# Fitting a nanobody to a Sphingobacterium inclusion body protein

This site on an inclusion body protein from Sphingobacterium mixes hydrophobic side chains with aspartates and exposed backbone. A binder has to cover the greasy parts without cutting the polar groups off from water and leaving them unpaired.

Target sequence: MTKFLMPITPILRLGFRQVKSDRMTPTNVALRQNIDKAVIGTYPNFELDYSKIEISSGSFIGGGATGISASLGLLSINWDVTLNTLYQSKADDQVIILLYQPTANEFMTAPTPPMRADGAIDITIPDHLLGAKGHVWIFFADRKGSKVSGSTYLGEVDLL

Starting nanobody: EVQLLESGGGEVQPGGSLRLSCAASGFTISLDNMSWYRQAPGKQREWVSVINTRGGIFYAESVKGRFTISRDNAKNTLYLQMSSLRAEDTAVYYCAKRSQFSFSHSEYYWGQGTLVTVKP

Predicted structure:
């Protein structure tokens, strides 16, 4: 778990910002919450269940119905742009997307997150990551980064 | 090469109207999310409006009901119709295009901007 979470510390600082802890960093909060949920198997054969990994925790509303596909060197992700006034979602909310390719042990994210109102993004997959499987997570934050949604695992995709 | 060229800025009295244009070349505007941003003196650039690839239209709360985004696909031109202008709308207005997810610097192409001044 630590080997997975340490490389994405900047994302975890945002994703676990709402979780109060007087004695722990956001990364250590993420580690605690994920150990029991996402580490599977029995001694000595422990593995990660990527579908149970959470990269954020909070009360903000997410993107509703989401989609993911990969073809011709592009990873395409879409989400629901409908705003919900009860949860104070805004068109300019940040959409945080994380790709992990286990074979290369590489993480990808946008330096500038798309907006909720964008509704979709196409990601050019670097050639050295093609031909293997990737795992993708998404979560939403307000413009200031003070509120975050829980993260959604979008699944495993073949990076073609 | 992608280029965005804004025009239509100027001076206007409070309550007045202006129409901004953004002539696009090097890509087809109907295939991209097209946005307006503005930057007032001493402030950070802020989002104003977007029209996404599925035709969804969204506005910042500060301009909702007063500004209208539209596009003319035949002219490859984005518009911002501004009405009921206020002093706080004084800013340089930028047309913007987001094209792809990147690990490098900017994921946006920007125009040079057009100045809108609302005289008190």

Residues are numbered sequentially along each chain, not by an antibody scheme. All structures and binding changes here are computed predictions, not measurements.

At the start, binder Asn33 and Asn52 hydrogen-bond to the target backbone at Asp118 and Ala117, respectively, while binder Trp47 and Phe58 cover the surface around target Ala91. In CDR3, Phe101 lies against target Ala110, Ile121 and Ile123, and Phe103 against target Met108 and Thr109. Each mutant is made from the current lead, initially this design, and compared with it.

## 1. F101Q + S104G + E107Y

Does F101Q + S104G + E107Y tend to improve or spoil binding?

Result: It is predicted to spoil it. The mutant cannot be placed reliably on the target, so its contacts are unknown. Binder Ser104 and Glu107 made little or no contact, which makes polar glutamine in place of the Phe101 ring the likeliest cause.

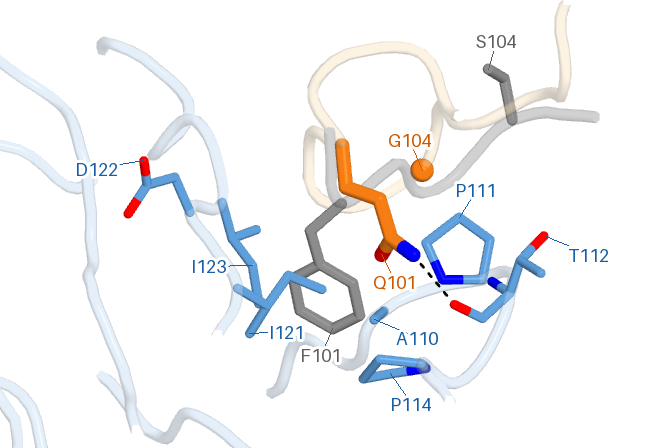
F101Q and S104G (old side chains gray, new ones orange) near target Ala110, Ile121 and Ile123 (blue). Dashes in these pictures mark polar contacts in a single prediction; the discussion ignores those that don't recur across predictions.

## 2. S35F + F103W

Which direction does binding move with S35F + F103W?

Result: Upward, in the prediction, and this becomes the current lead. Binder Phe35 rests on target Met115, which serine only grazed. Trp103 keeps the old ring's contacts, adds target Leu75, Ile97, Leu99, Ile123 and Pro126, and hydrogen-bonds to the Thr124 backbone. A broad indole with an NH donor plausibly suits this patch, though either substitution could contribute.

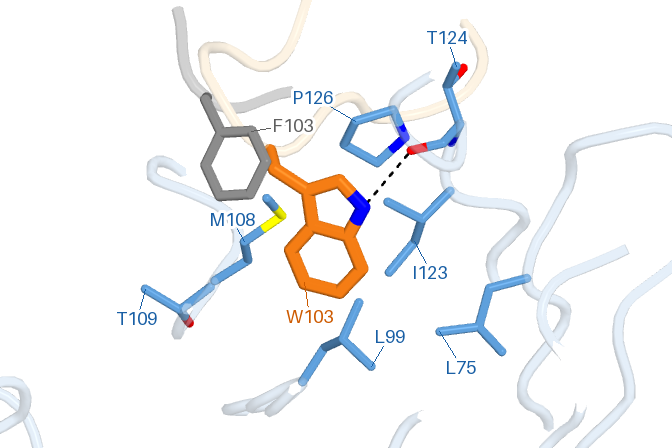
F103W among target Leu75, Leu99, Met108, Ile123 and Thr124.

## 3. N52H + F101E + W103L

Does N52H + F101E + W103L improve binding, or is it a liability?

Result: It is a large predicted liability. No dependable complex emerges. Histidine may disrupt the bond from binder Asn52 to target Ala117, glutamate brings charge toward target Ile121 and Ile123, and leucine offers less surface than tryptophan. Their effects cannot be separated.

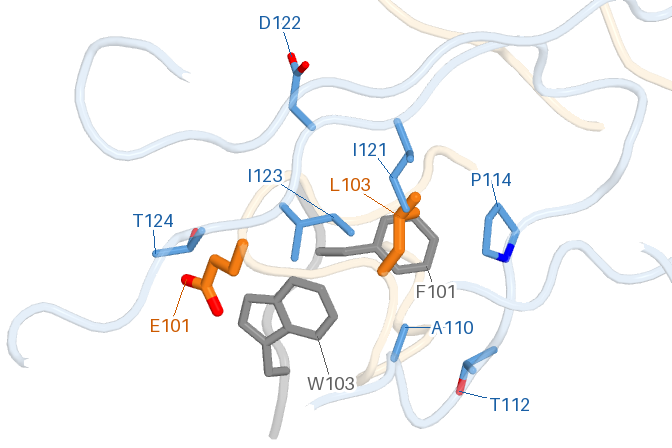
W103L and F101E, laid onto the earlier pose, near target Pro114, Ile121 and Ile123.

## 4. T53R + Q100Y + S104E

Would T53R + Q100Y + S104E strengthen the binder's grip?

Result: Yes, modelled binding strengthens, and all three are carried forward. Where threonine had no lasting contact, binder Arg53 forms a salt bridge with target Asp122 and bonds to the Ala120 backbone. Unlike the loosely engaged glutamine, binder Tyr100 covers target Ala110, Pro114, Ile121 and Ile123, taking over the last three from binder Phe101. It also hydrogen-bonds to target Thr112 and Thr124, so it seems to serve both the greasy and polar parts of the site. Binder position 104 still only brushes target Pro111.

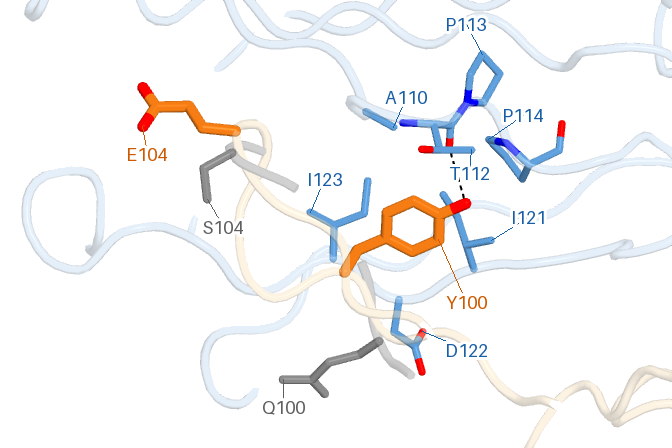
Q100Y and S104E with target Ala110, Thr112, Pro114, Ile121 and Ile123.

## 5. N33S + R98P

Is binding lost with N33S + R98P?

Result: Yes, predicted binding declines sharply. Binder Ser33 keeps a hydrogen bond to target Asp118 but loses asparagine's bonds to the Asp118 and Ala120 backbone. Binder Arg98 made only glancing contacts, yet proline may reshape CDR3, since Tyr100 lets go of target Ala110, Thr112 and Ile121.

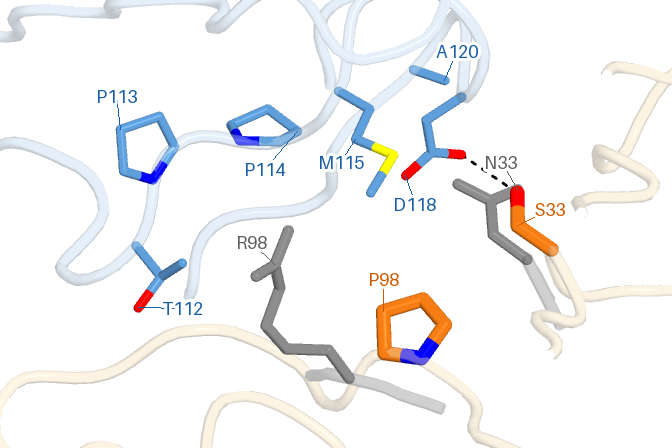
N33S and R98P near target Thr112, Asp118 and Ala120.

## 6. S106P + E107Y

Is there any binding benefit from S106P + E107Y?

Result: None; it is a predicted liability. Binder Pro106 sits more closely against target Pro111 and Thr112 than serine did, and position 107 stays out of contact. These contacts do not explain the decline.

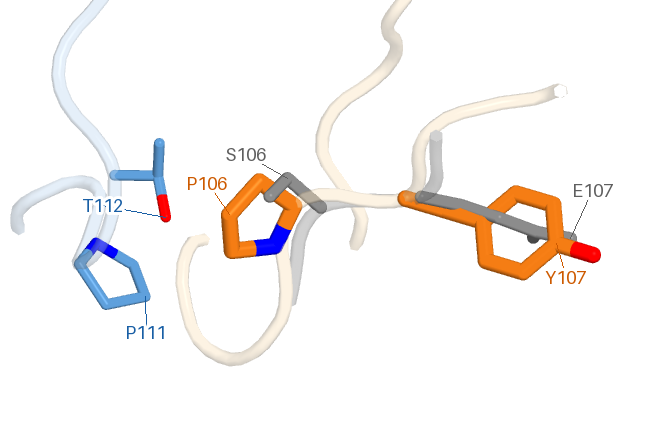
S106P and E107Y with target Pro111 and Thr112.

## 7. R53I + F101V + W103F

Does R53I + F101V + W103F tend to help or spoil binding?

Result: It is expected to spoil it badly. Binder Ile53 cannot keep the salt bridge to target Asp122, and Phe103 falls short of target Ile97 and Pro126. Binder Val101 gains target Ile121, and binder Glu61 pairs with target Lys90, but these apparently do not compensate.

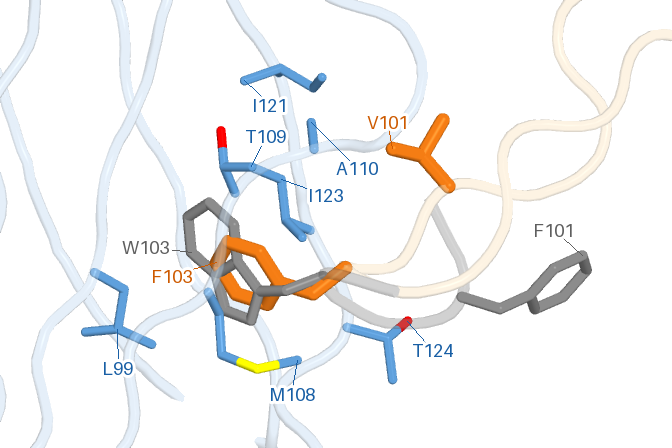
W103F and F101V near target Leu99, Met108, Ile121 and Ile123.

## 8. N33K + W103M

Which way does binding move with N33K + W103M?

Result: Steeply downward, as computed. The bound arrangement is uncertain. Lysine might complement the charge of target Asp118, but probably cannot reproduce asparagine's short-range backbone bonds, while flexible methionine lacks the indole's broad face.

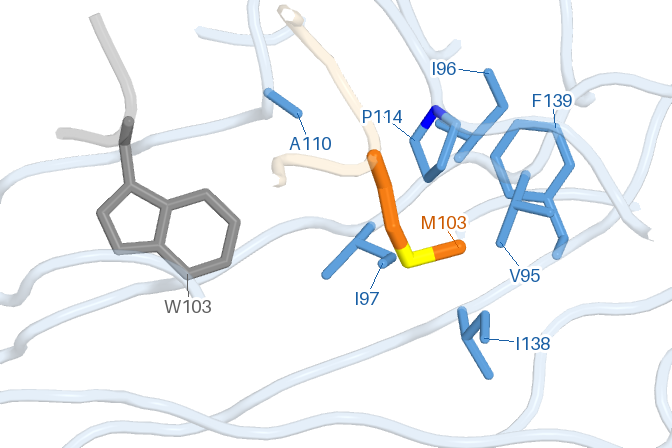
W103M, laid onto the earlier pose, with target Ile97, Ala110 and Pro114.

## 9. G56D + F101S

Does G56D + F101S improve binding, or is it a liability?

Result: It improves predicted binding and becomes the current lead. Binder Asp56 reaches target Val81, which glycine did not, and nearby Arg54 gains contacts with target Trp79 and Gly119. Binder Ser101 only skims target Thr124, where phenylalanine made a backbone hydrogen bond. Losing the ring is probably affordable now because Tyr100 has taken over its packing.

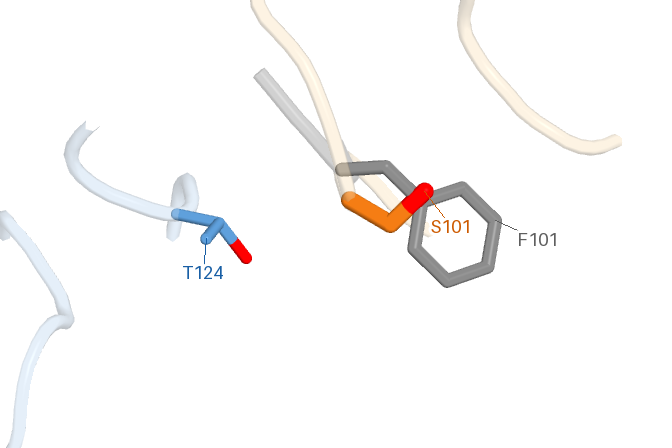
F101S beside target Thr124.

## 10. R53N + W103V

Would R53N + W103V tighten the grip on the target?

Result: No, the modelled grip weakens greatly. Binder Asn53 loses target Ala120 and the Asp122 salt bridge. Of the whole target patch under tryptophan, valine retains only Met108. Both side chains appear too short to do their predecessors' work.

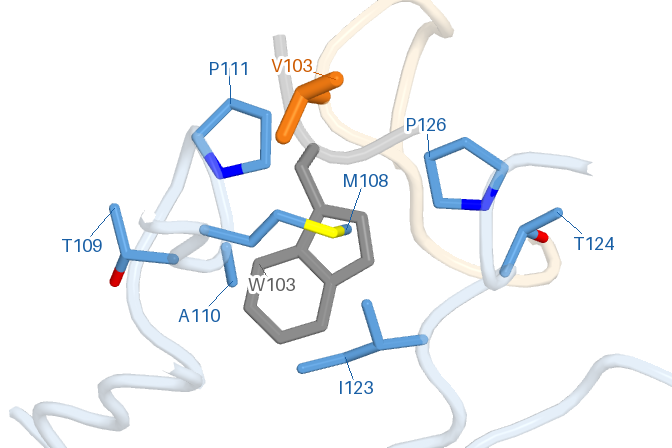
W103V facing target Met108, Ile123 and Pro126.

## 11. R54L + S102R

Is binding lost with R54L + S102R?

Result: Yes, computed binding falls a long way. Binder Leu54 gives up arginine's backbone bonds to target Trp79 and Gly119. Binder Arg102 meets target Thr124, while Tyr100 loses target Ile123 and both Asn33 and Asn52 stop packing against target Asp118. The bulkier residue at 102 may be shifting the interface.

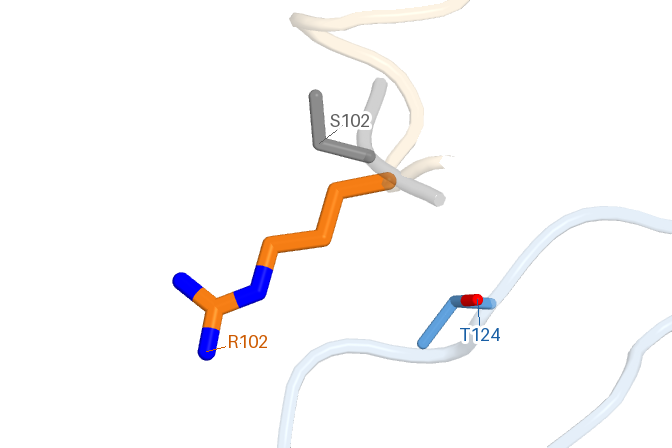
S102R beside target Thr124.

## 12. W103G + S106F

Does any binding benefit come from W103G + S106F?

Result: None; the prediction is a loss. Glycine at binder position 103 leaves the hydrophobic patch altogether. Binder Phe106 trades serine's hydrogen bond to target Thr112 for contact with Ala110 and Ile123, which may partly make up for the missing indole.

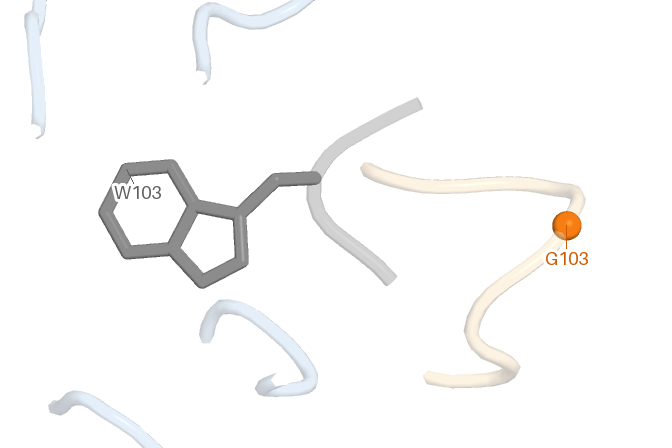
W103G, with the old binder laid onto the new pose and no target residue near enough to draw.

## 13. D56E + R98P

Is D56E + R98P likely to improve or spoil binding?

Result: It is predicted to spoil it severely. Binder Glu56 still touches target Val81, but Pro98 loses the salt bridge that arginine makes with target Asp118 in the current lead. Binder Tyr100 and Ser106 also lose their bonds to target Thr112, again suggesting that proline disturbs CDR3.

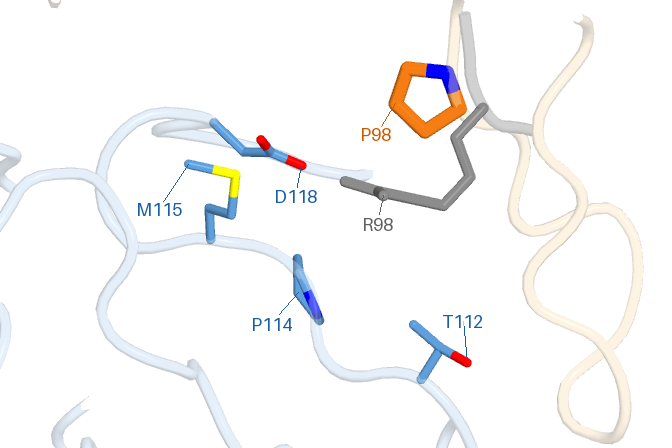
R98P near target Thr112, Pro114, Met115 and Asp118.

## 14. R54M + Y108N

In which direction does R54M + Y108N move binding?

Result: Nowhere much; predicted binding stays about flat, and the current lead is kept. Binder Met54 loses target Trp79 and Gly119, binder Asn108 loses target Thr112, and binder Arg98 loses its salt bridge. These contacts seem dispensable here, which casts suspicion on S102R in mutant 11 and on proline itself in mutant 13.

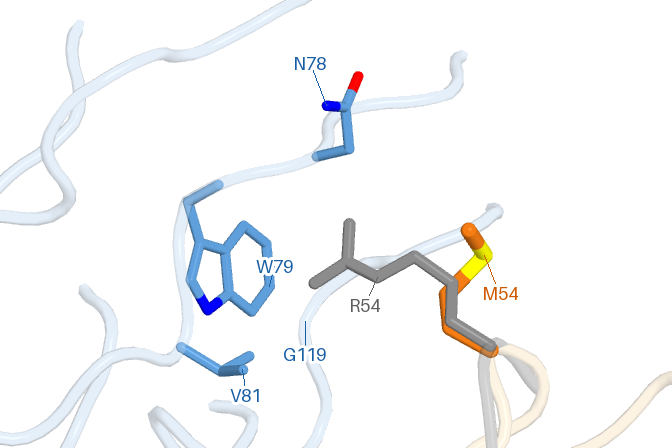
R54M near target Trp79, Val81 and Gly119.

## 15. F35N + V50Y

Is F35N + V50Y an improvement or a liability?

Result: It is a major liability for modelled binding. No trustworthy placement is found. Asparagine removes the binder ring that covered target Met115, and tyrosine may be too bulky where binder Val50 just reached target Ala117.

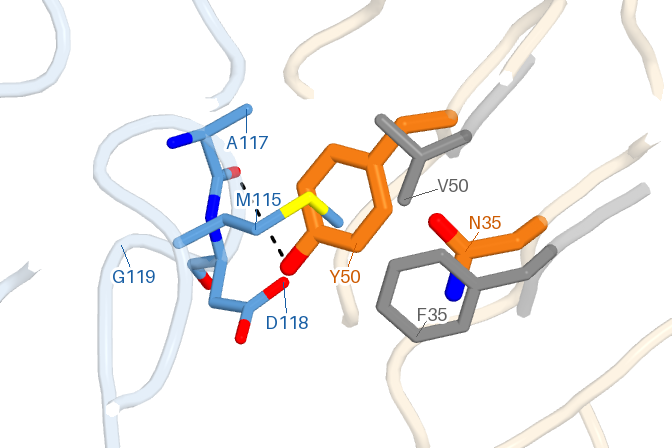
V50Y and F35N near target Met115, Ala117 and Asp118.

## 16. N33S + D56E + R98P

Would N33S + D56E + R98P strengthen the binder's hold?

Result: No, the predicted hold weakens. Binder Ser33 bonds to the side chain of target Asp118 instead of its backbone, Pro98 loses the salt bridge, and Glu56 loosens from target Val81. Adding N33S makes the decline milder than in mutant 13, so serine need not be harmful in itself.

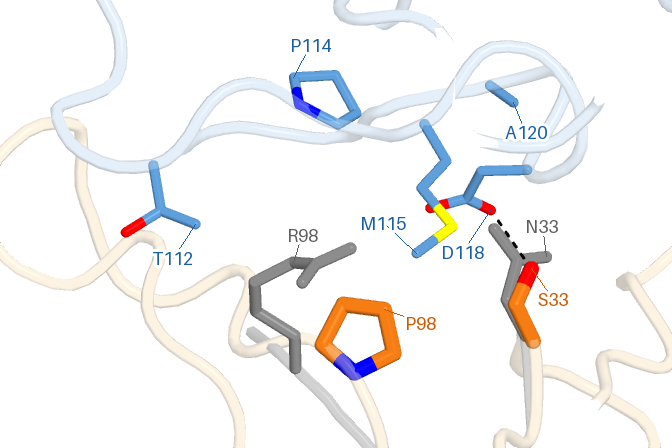
N33S and R98P with target Met115, Asp118 and Ala120.

## What does this target want from a binder?

The best design is mutant 9, carrying S35F + T53R + G56D + Q100Y + F101S + F103W + S104E. It is predicted to bind far better than the start, and its interface is modelled with confidence.

Final sequence: EVQLLESGGGEVQPGGSLRLSCAASGFTISLDNMFWYRQAPGKQREWVSVINRRGDIFYAESVKGRFTISRDNAKNTLYLQMSSLRAEDTAVYYCAKRSYSSWEHSEYYWGQGTLVTVKP

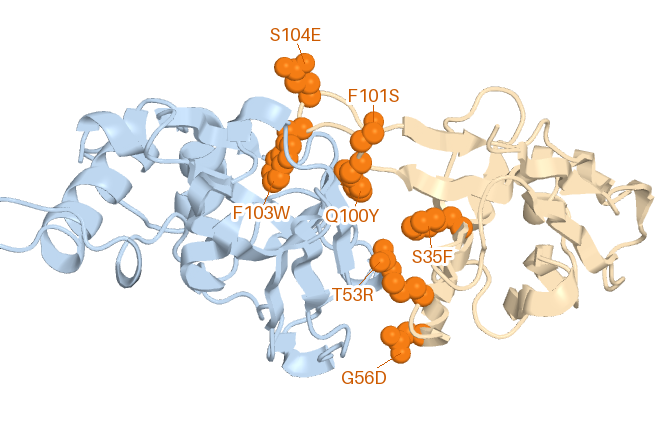
The final complex, with the target pale blue, the binder pale orange and side chains changed from the start as orange spheres.

The predictions favor large aromatics on the hydrophobic surfaces: binder Trp103 over target Leu75, Leu99 and Met108, binder Tyr100 over target Ile121 and Ile123, and binder Phe35 on target Met115. The first two also hydrogen-bond to exposed backbone. Binder Trp47 and Phe58 extend this cover but were never varied.

For the polar groups, the favored design pairs a long cation, binder Arg53, with target Asp122, and the compact amides of binder Asn33 and Asn52 with the target backbone around Asp118. Binder positions 54 and 108 seem more forgiving, and 101 can be small once Tyr100 is present.

The predictions disfavor shrinking binder position 103, removing the charge at 53 and placing proline at 98, and possibly adding bulk at 50 or 102. Because the substitutions came in groups, these single-position preferences remain inferences.